The target is a DUF551 domain-containing protein from Gammaproteobacteria; the name marks a domain of unknown function, and the sequence used here may be one domain of a longer protein.

Target sequence: MNWIEIKEKYPEQWLLVEADKAHTTPSKRRHLDRISVLEQCSDGSSAFKSYREILNVFPDREYYYVHTS

The binder is a nanobody, a single antibody domain that reaches its target mainly through three loops, CDR1, CDR2 and CDR3. Residues in both proteins are numbered sequentially along the chain shown, not by an antibody scheme.

Starting binder sequence: QVQLQESGGGSVQPGGSLTLSCAASGYTLSKGPSGWFRQAPGKENEGVAAIMPILGRTTYADSVKGRFTISRDNAKDTVYLRMNSLKPEDTAIYYCASYYYDDETRKVYDYWGQGTQVTVSS

Folding the sequences together gives this model.
Amino acid sequence: MNWIEIKEKYPEQWLLVEADKAHTTPSKRRHLDRISVLEQCSDGSSAFKSYREILNVFPDREYYYVHTS
Amino acid sequence: QVQLQESGGGSVQPGGSLTLSCAASGYTLSKGPSGWFRQAPGKENEGVAAIMPILGRTTYADSVKGRFTISRDNAKDTVYLRMNSLKPEDTAIYYCASYYYDDETRKVYDYWGQGTQVTVSS
């Protein structure tokens, strides 16, 4: 999914996501081309917790905890 | 006392299938993600699959996507790895692990099994 599709499907949600495809723009910003949602979280603390935990399995993967609003 | 115990390893021919199980005692697997790791002789330990604690969403190493399936039975505190279309490259000791981040200590705690051998050879 892209970010627009995620915001439509998961409005007003804290999420843990994985960037399946991403690139860095010339302005040094990270653009997420394809995104998978791994967890829906009740608040930012729960999203951060999930983020810290999953990094131990796939430390080279690109994970984010984000709010969709 | 927390223990994770793997079972279901063995020897199969290329193209074969195996299902690994990991039973937890003294710990509830739904508290954090569970995963499978593997280590082949002379290689670093690598993540194979993970299952998230709340939604049960799964993620996989690229090398096993479409062939391996992780699942969890919360009633039995058991996580599984179904391995289909096995290749010689899948030969390794397979370990299950589970992770828990504690807000008070701000540390991730990990729990590991002793491992089960999977051998794929012609």

The structures and the changes in binding described here were all computed by a model that scores predicted interfaces; none was measured.

The site on the target centers on a helix that includes Phe48, Lys49, Arg52, Glu53, Ile54 and Val57. Beside it runs a strand with Leu38 and Glu39, and Phe58 and Arg61 lie in loops at the edge. The surface therefore mixes greasy patches with charges of both signs. In the starting model, the binder's CDR1 met Glu53 through Pro33. Its CDR2 lay against the strand and Ile54, while Tyr99 and Tyr101 of CDR3 covered much of the helix. Each variant below was built on the best design so far, which at first was the starting binder.

### Variant 1: A50V

Relative to the best design so far, A50V was predicted to make the interaction with the target neither stronger nor weaker. Position 50 opens CDR2, where the small Ala50 rested against the target's Val57. Val50 kept that contact and also reached Ile54 and Phe58. The added greasy contact probably counted for little, though the contacts do not show why. The mutation was not carried forward.

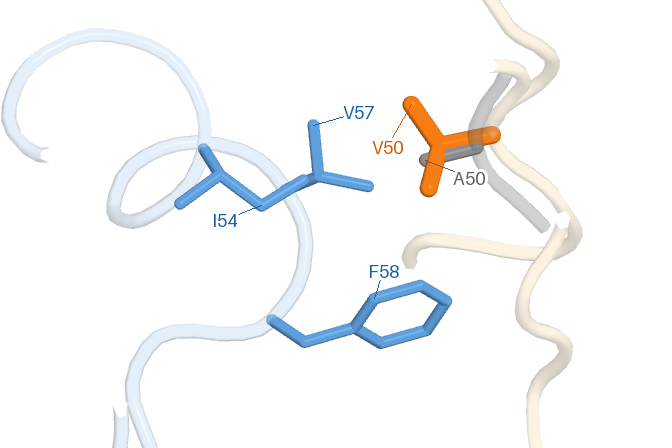
The A50V mutation, with the old side chain in gray, the new one in orange and target residues Ile54, Val57 and Phe58 in blue. Here and below, any dashes link polar atoms that lie close in one sampled model; the text counts only contacts that most of the models share.

### Variant 2: P33E

The model suggested that P33E left affinity for the target lower than before. Position 33 is in CDR1, where Pro33 sat against the target's Glu53. Glu33 could not be placed reliably, so its new contacts are unknown. A likely reason for the loss is charge: the mutation set one acid facing another. The starting binder remained the best design so far.

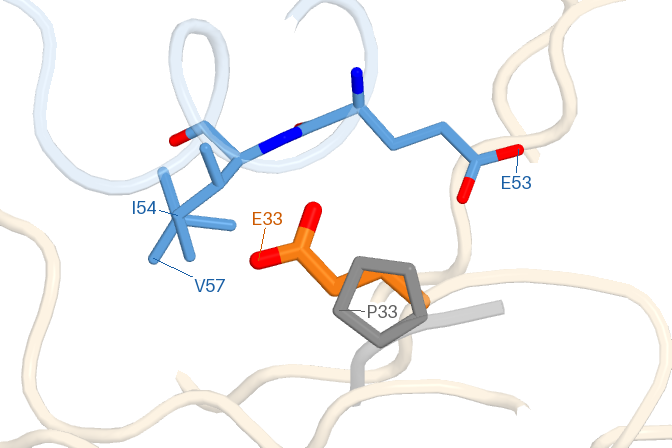
The P33E mutation near target residues Glu53, Ile54 and Val57.

### Variant 3: P33T

P33T was, by prediction, a large gain for binding. At the same CDR1 position, Thr33 kept the contact with the target's Glu53 and added two hydrogen bonds to it, one from its backbone and one from its side chain. It also touched Ile54. A small, uncharged polar side chain probably suits an acidic partner better than either proline or another acid. P33T was carried forward, making this the best design so far.

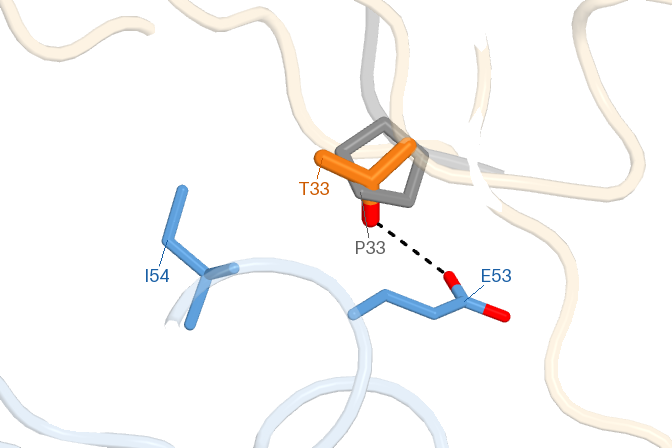
The P33T mutation near target residues Glu53 and Ile54.

### Variant 4: P53T + Y101L

Relative to the best design so far, P53T + Y101L was predicted to make the interaction with the target neither stronger nor weaker. In CDR2, Pro53 made only slight contact with the target's Glu39, Ser50 and Glu53, and Thr53 did the same. In CDR3, Leu101 kept all of Tyr101's partners: Phe48, Lys49, Arg52 and Glu53, including a backbone hydrogen bond to Glu53. Leucine is also greasy, which may be why it could stand in for tyrosine here. Elsewhere, the binder's Leu55 lost its contacts with Glu39, at no evident cost. Neither mutation was kept.

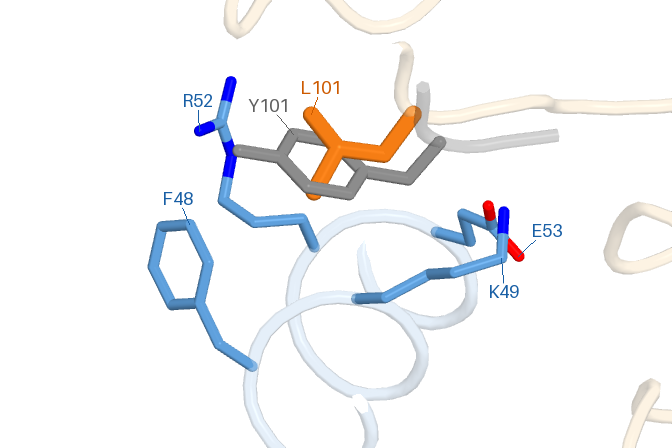
The Y101L mutation near target residues Phe48, Lys49, Arg52 and Glu53.

### Variant 5: L55G + Y101K

The model suggested that L55G + Y101K left affinity for the target far lower than before. Leu55, in CDR2, had lain along the target's Glu39 and Gln40 and made a backbone hydrogen bond to Glu39; Gly55 held no steady contact. In CDR3, Lys101 only grazed Phe48, Lys49 and Glu53, where Tyr101 had been firmly seated. A positive charge close to the target's Lys49 and Arg52 was probably unwelcome, but the two mutations came together and their shares cannot be separated. The P33T design remained the best so far.

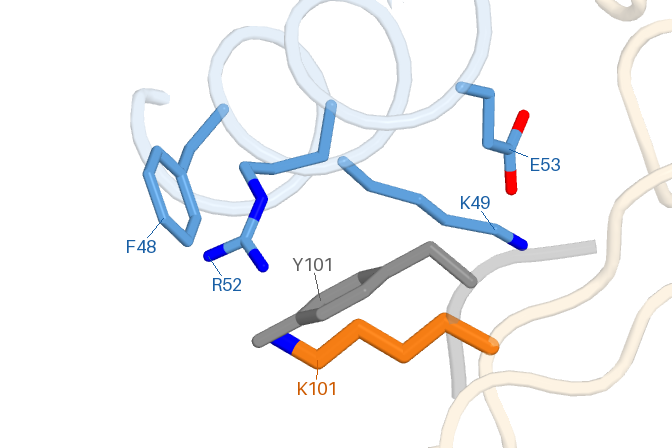
The Y101K mutation near target residues Phe48, Lys49, Arg52 and Glu53.

### Variant 6: A50L + P53V

A50L + P53V was, by prediction, a large loss for binding. Both positions are in CDR2: Ala50 touched the target's Val57, and Pro53 lightly met Glu39, Ser50 and Glu53. Neither new side chain could be placed with confidence, so there are no contacts to compare. Leu50 is bulkier than the Val50 that had been tolerated earlier, and crowding is one possible cause, though P53V may have contributed. Neither mutation was carried forward.

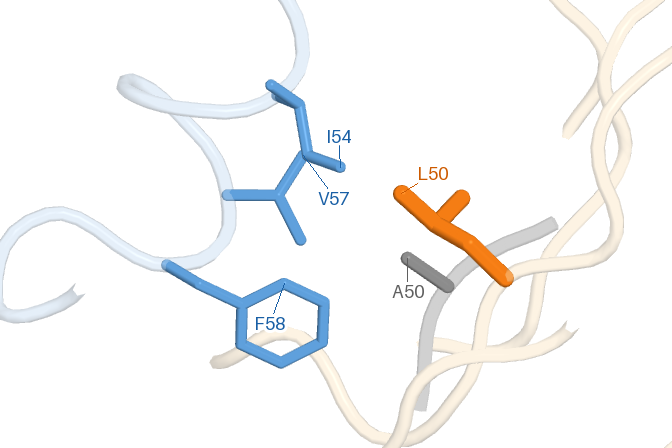
The A50L mutation near target residues Ile54, Val57 and Phe58.

### Variant 7: M52L + I54L + L55T

Relative to the best design so far, M52L + I54L + L55T was predicted to make the interaction with the target neither stronger nor weaker. All three mutations are in CDR2. Leu52 stayed against the target's Glu39 and Ile54 but gave up Met52's contact with Leu38. Leu54 kept the contacts of the binder's Ile54 with Glu39, while Thr55 kept only the backbone hydrogen bond that Leu55 had made there. Two of the changes swapped one greasy side chain for another, which may explain the small net effect. The design was not adopted.

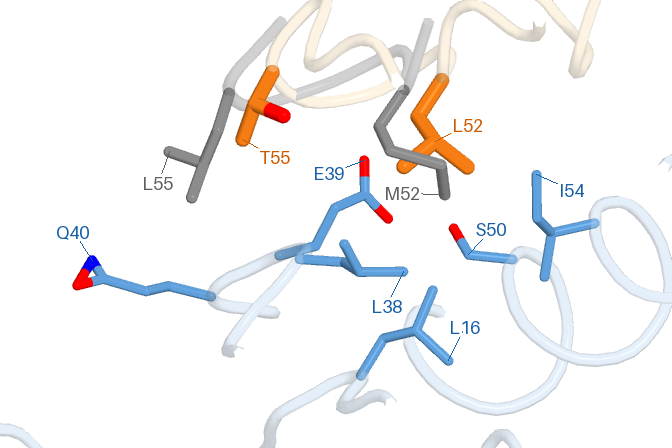
The M52L and L55T mutations near target residues Leu16, Leu38, Glu39, Gln40, Ser50 and Ile54.

### Variant 8: M52L + P53W

The model suggested that M52L + P53W left affinity for the target higher than before. In CDR2, Leu52 again kept Glu39 and Ile54 but not Leu38. The larger change was at position 53: Pro53 had made only slight contact, whereas Trp53 lay against the target's Ser46, Lys49 and Ser50 and hydrogen-bonded to Ser50. A large aromatic side chain that can also hydrogen-bond plausibly suits this polar stretch of helix. M52L had already appeared in a neutral trio, which points toward Trp53, but no variant tested it alone. Both mutations were carried forward, giving a new best design so far.

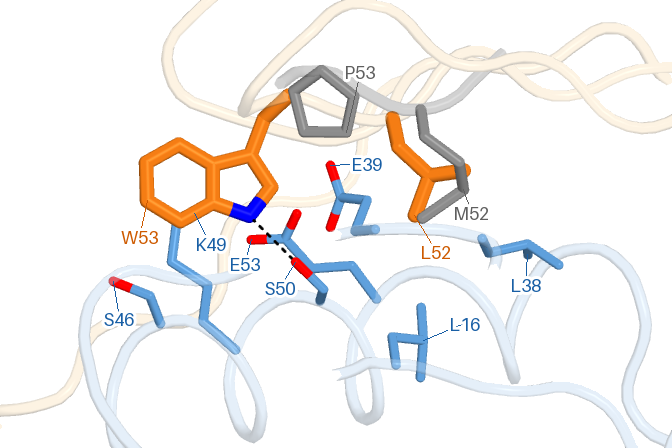
The M52L and P53W mutations near target residues Leu16, Leu38, Glu39, Ser46, Lys49, Ser50 and Glu53.

### Variant 9: Y101F

Y101F was predicted to be binding-neutral. Phe101, in CDR3, kept every contact Tyr101 had made with the target's Phe48, Lys49, Arg52 and Glu53, including the backbone hydrogen bond to Glu53. The two side chains differ only by a hydroxyl group, so that group probably adds little here. Tyr101 stayed in the best design so far.

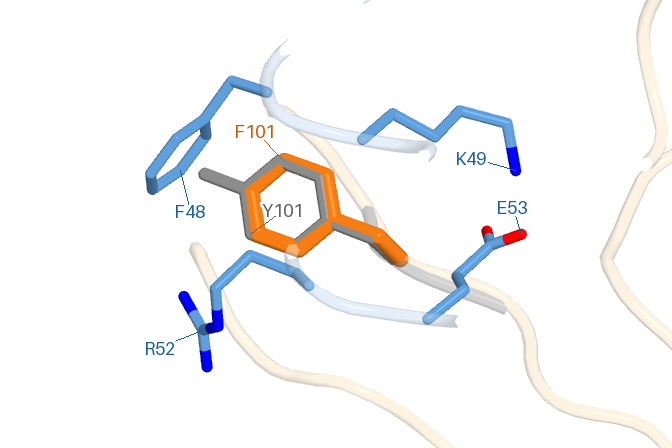
The Y101F mutation near target residues Phe48, Lys49, Arg52 and Glu53.

### Variant 10: Y100F + R106K

Relative to the best design so far, Y100F + R106K was predicted to make the interaction with the target neither stronger nor weaker. Both positions are in CDR3, at the margin of the interface. Phe100, like Tyr100, only brushed the target's Lys49 and Glu53; Lys106, like Arg106, only brushed Arg52. Each swap was conservative, one keeping the aromatic ring and the other the positive charge, which fits the lack of change. Neither was kept.

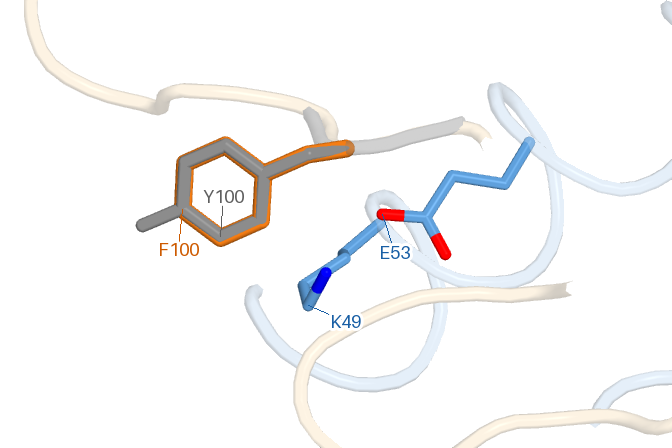
The Y100F mutation, from the variant that also carried R106K, near target residues Lys49 and Glu53.

### Variant 11: Y100F

The model suggested that Y100F, now on its own, left affinity for the target where it was. Phe100 had the same light contact with the target's Lys49 and Glu53 as Tyr100. This isolates the mutation: the hydroxyl of Tyr100 appears to be dispensable in the model. The best design so far did not change.

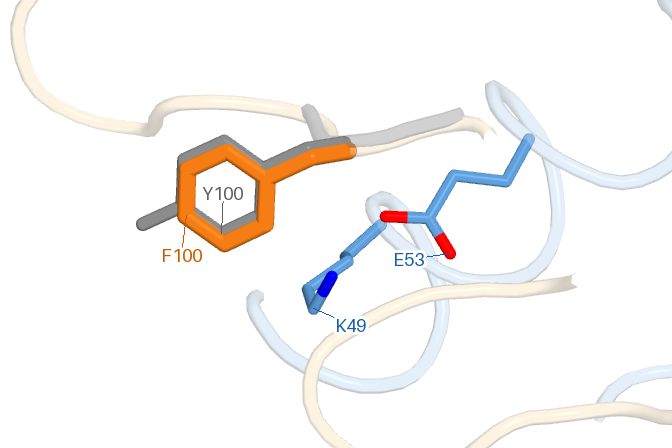
The Y100F mutation on its own near target residues Lys49 and Glu53.

### Variant 12: L52R + Y99H

L52R + Y99H was, by prediction, a large loss for binding. In CDR2, Arg52 formed salt bridges with the target's Glu39 and Glu53 and a hydrogen bond to Ser50, but it lost Leu52's contact with Ile54. In CDR3, Tyr99 had covered Glu53, Asn56 and Val57; His99 kept only Asn56. Trp53 also lost its hold on Ser46 and Lys49. The new charge pairs probably did not repay the lost contacts, though the two mutations cannot be judged separately. Neither was carried forward.

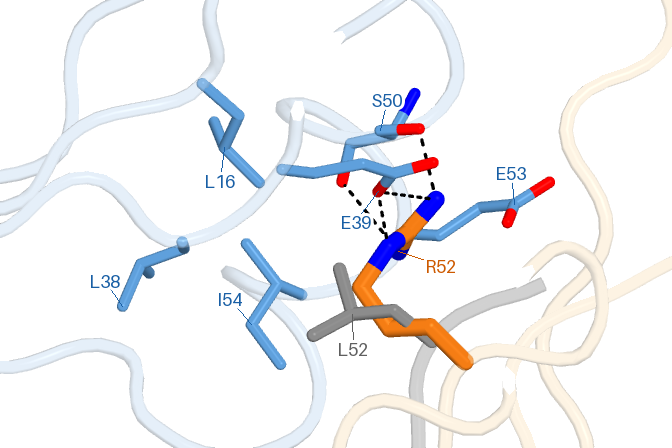
The L52R mutation near target residues Leu16, Leu38, Glu39, Ser50, Glu53 and Ile54.

### Variant 13: W53P + L55T + Y99F

Relative to the best design so far, W53P + L55T + Y99F was predicted to make the interaction with the target much weaker. In CDR2, W53P removed the side chain that had met the target's Ser46, Lys49 and Ser50, and L55T changed a residue only lightly touching Glu39. In CDR3, Y99F altered a residue seated on Glu53, Asn56 and Val57. None of the new side chains could be placed reliably. Losing the broad Trp53 surface is a plausible cause, but the trio does not prove it. The best design so far stood.

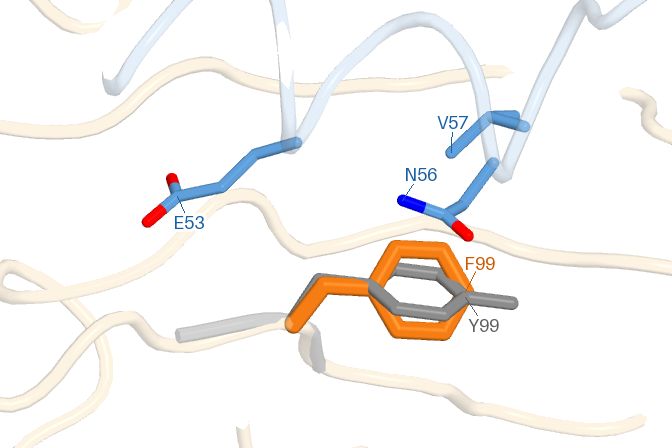
The Y99F mutation, with the variant laid onto the earlier design's pose, near target residues Glu53, Asn56 and Val57.

### Variant 14: R57K

The model suggested that R57K left affinity for the target where it was. Arg57, in CDR2, had skimmed the target's Val37, Leu38 and Glu39; Lys57 touched only Leu38, and lightly. Nearby, Leu52 exchanged Ile54 for Ser50, and the binder's Ile54 lost its backbone hydrogen bond to Glu39. The positive charge was preserved, which may matter more than the exact side chain. R57K was not kept.

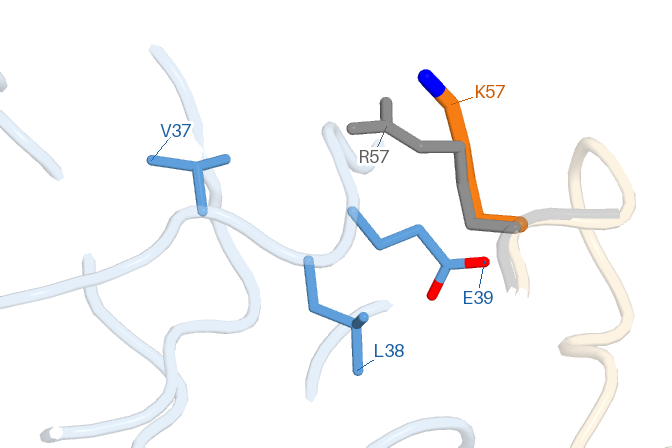
The R57K mutation near target residues Val37, Leu38 and Glu39.

### Variant 15: L55T + Y99F + Y100E

L55T + Y99F + Y100E was, by prediction, a gain for binding. In CDR2, Leu55 had only grazed the target's Glu39, while Thr55 sat against it and hydrogen-bonded to it. In CDR3, Phe99 kept Tyr99's contacts with Glu53, Asn56 and Val57, and Glu100 stayed as peripheral to Lys49 and Glu53 as Tyr100 had been. The new hydrogen bond from Thr55 is the clearest favorable change, but the gain belongs to the trio. L55T and Y99F had also featured in the previous failed trio, which shifts suspicion there toward W53P. All three mutations were carried forward into a new best design so far.

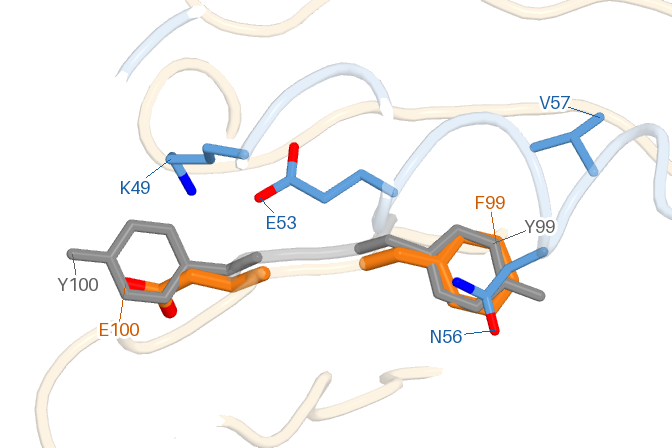
The Y99F and Y100E mutations near target residues Lys49, Glu53, Asn56 and Val57.

### Variant 16: T33E + Y101W

Relative to the best design so far, T33E + Y101W was predicted to make the interaction with the target much weaker. Thr33, in CDR1, had held the target's Glu53 with two hydrogen bonds. Tyr101, in CDR3, had covered Phe48, Lys49, Arg52 and Glu53, with backbone hydrogen bonds to Lys49 and Glu53. Neither replacement could be placed confidently. Glu33 again brought an acid toward Glu53, a likely source of repulsion, but the part played by Trp101 is unknown. Neither mutation was kept.

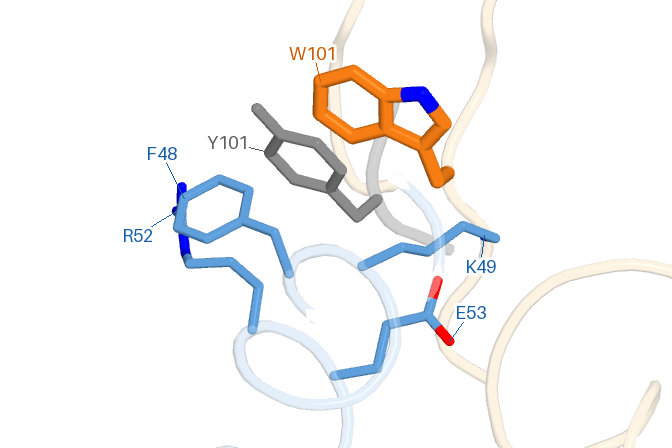
The Y101W mutation, with the variant laid onto the earlier design's pose, near target residues Phe48, Lys49, Arg52 and Glu53.

### Variant 17: R106P

The model suggested that R106P left affinity for the target far lower than before. Arg106, in CDR3, had made only slight contact with the target's Arg52, and Pro106 had no reliable placement. So small a contact does not explain so large a loss. Proline is rigid, and it may have disturbed the shape of the loop. The mutation was not carried forward.

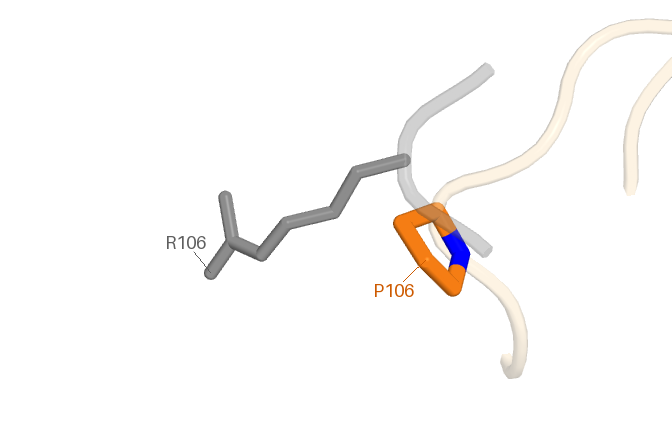
The R106P mutation, with the variant laid onto the earlier design's pose and no target residue close enough to be drawn.

### The final design

The best design overall was the one reached with L55T + Y99F + Y100E. It also carried P33T, M52L and P53W, and its predicted binding was far better than that of the starting binder.

Final binder sequence: QVQLQESGGGSVQPGGSLTLSCAASGYTLSKGTSGWFRQAPGKENEGVAAILWITGRTTYADSVKGRFTISRDNAKDTVYLRMNSLKPEDTAIYYCASFEYDDETRKVYDYWGQGTQVTVSS

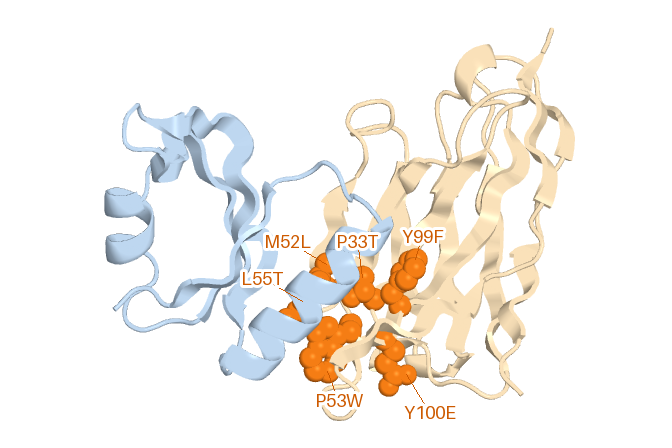
The whole final complex, with the target in pale blue, the binder in pale orange and the side chains that differ from the start shown as orange spheres.

### What this target wants from a binder

The predictions favored a small, uncharged polar residue at binder position 33, facing the target's Glu53. Threonine brought a large gain there by itself. Glutamate did worse both times, once alone and once alongside Y101W.

In CDR3, positions 99 and 101 carried much of the contact with the helix. Phenylalanine matched tyrosine at 101 and was part of a winning trio at 99. Leucine at 101 was tolerated alongside P53T, whereas lysine and tryptophan there, and histidine at 99, appeared only in combinations that lost heavily.

In CDR2, the predictions favored tryptophan at 53, over Ser46, Lys49 and Ser50, with a greasy residue at 52 and threonine at 55 near Glu39. These lessons rest on combined mutations and are less certain. Position 50 accepted valine, while leucine fell in a losing pair.

Some positions were forgiving: 57 accepted either basic residue, and 100 accepted phenylalanine. At 106, lysine was tolerated alongside Y100F, but proline is best avoided. More broadly, the predictions warned against placing an acid near Glu53, and against trading greasy contact for new salt bridges.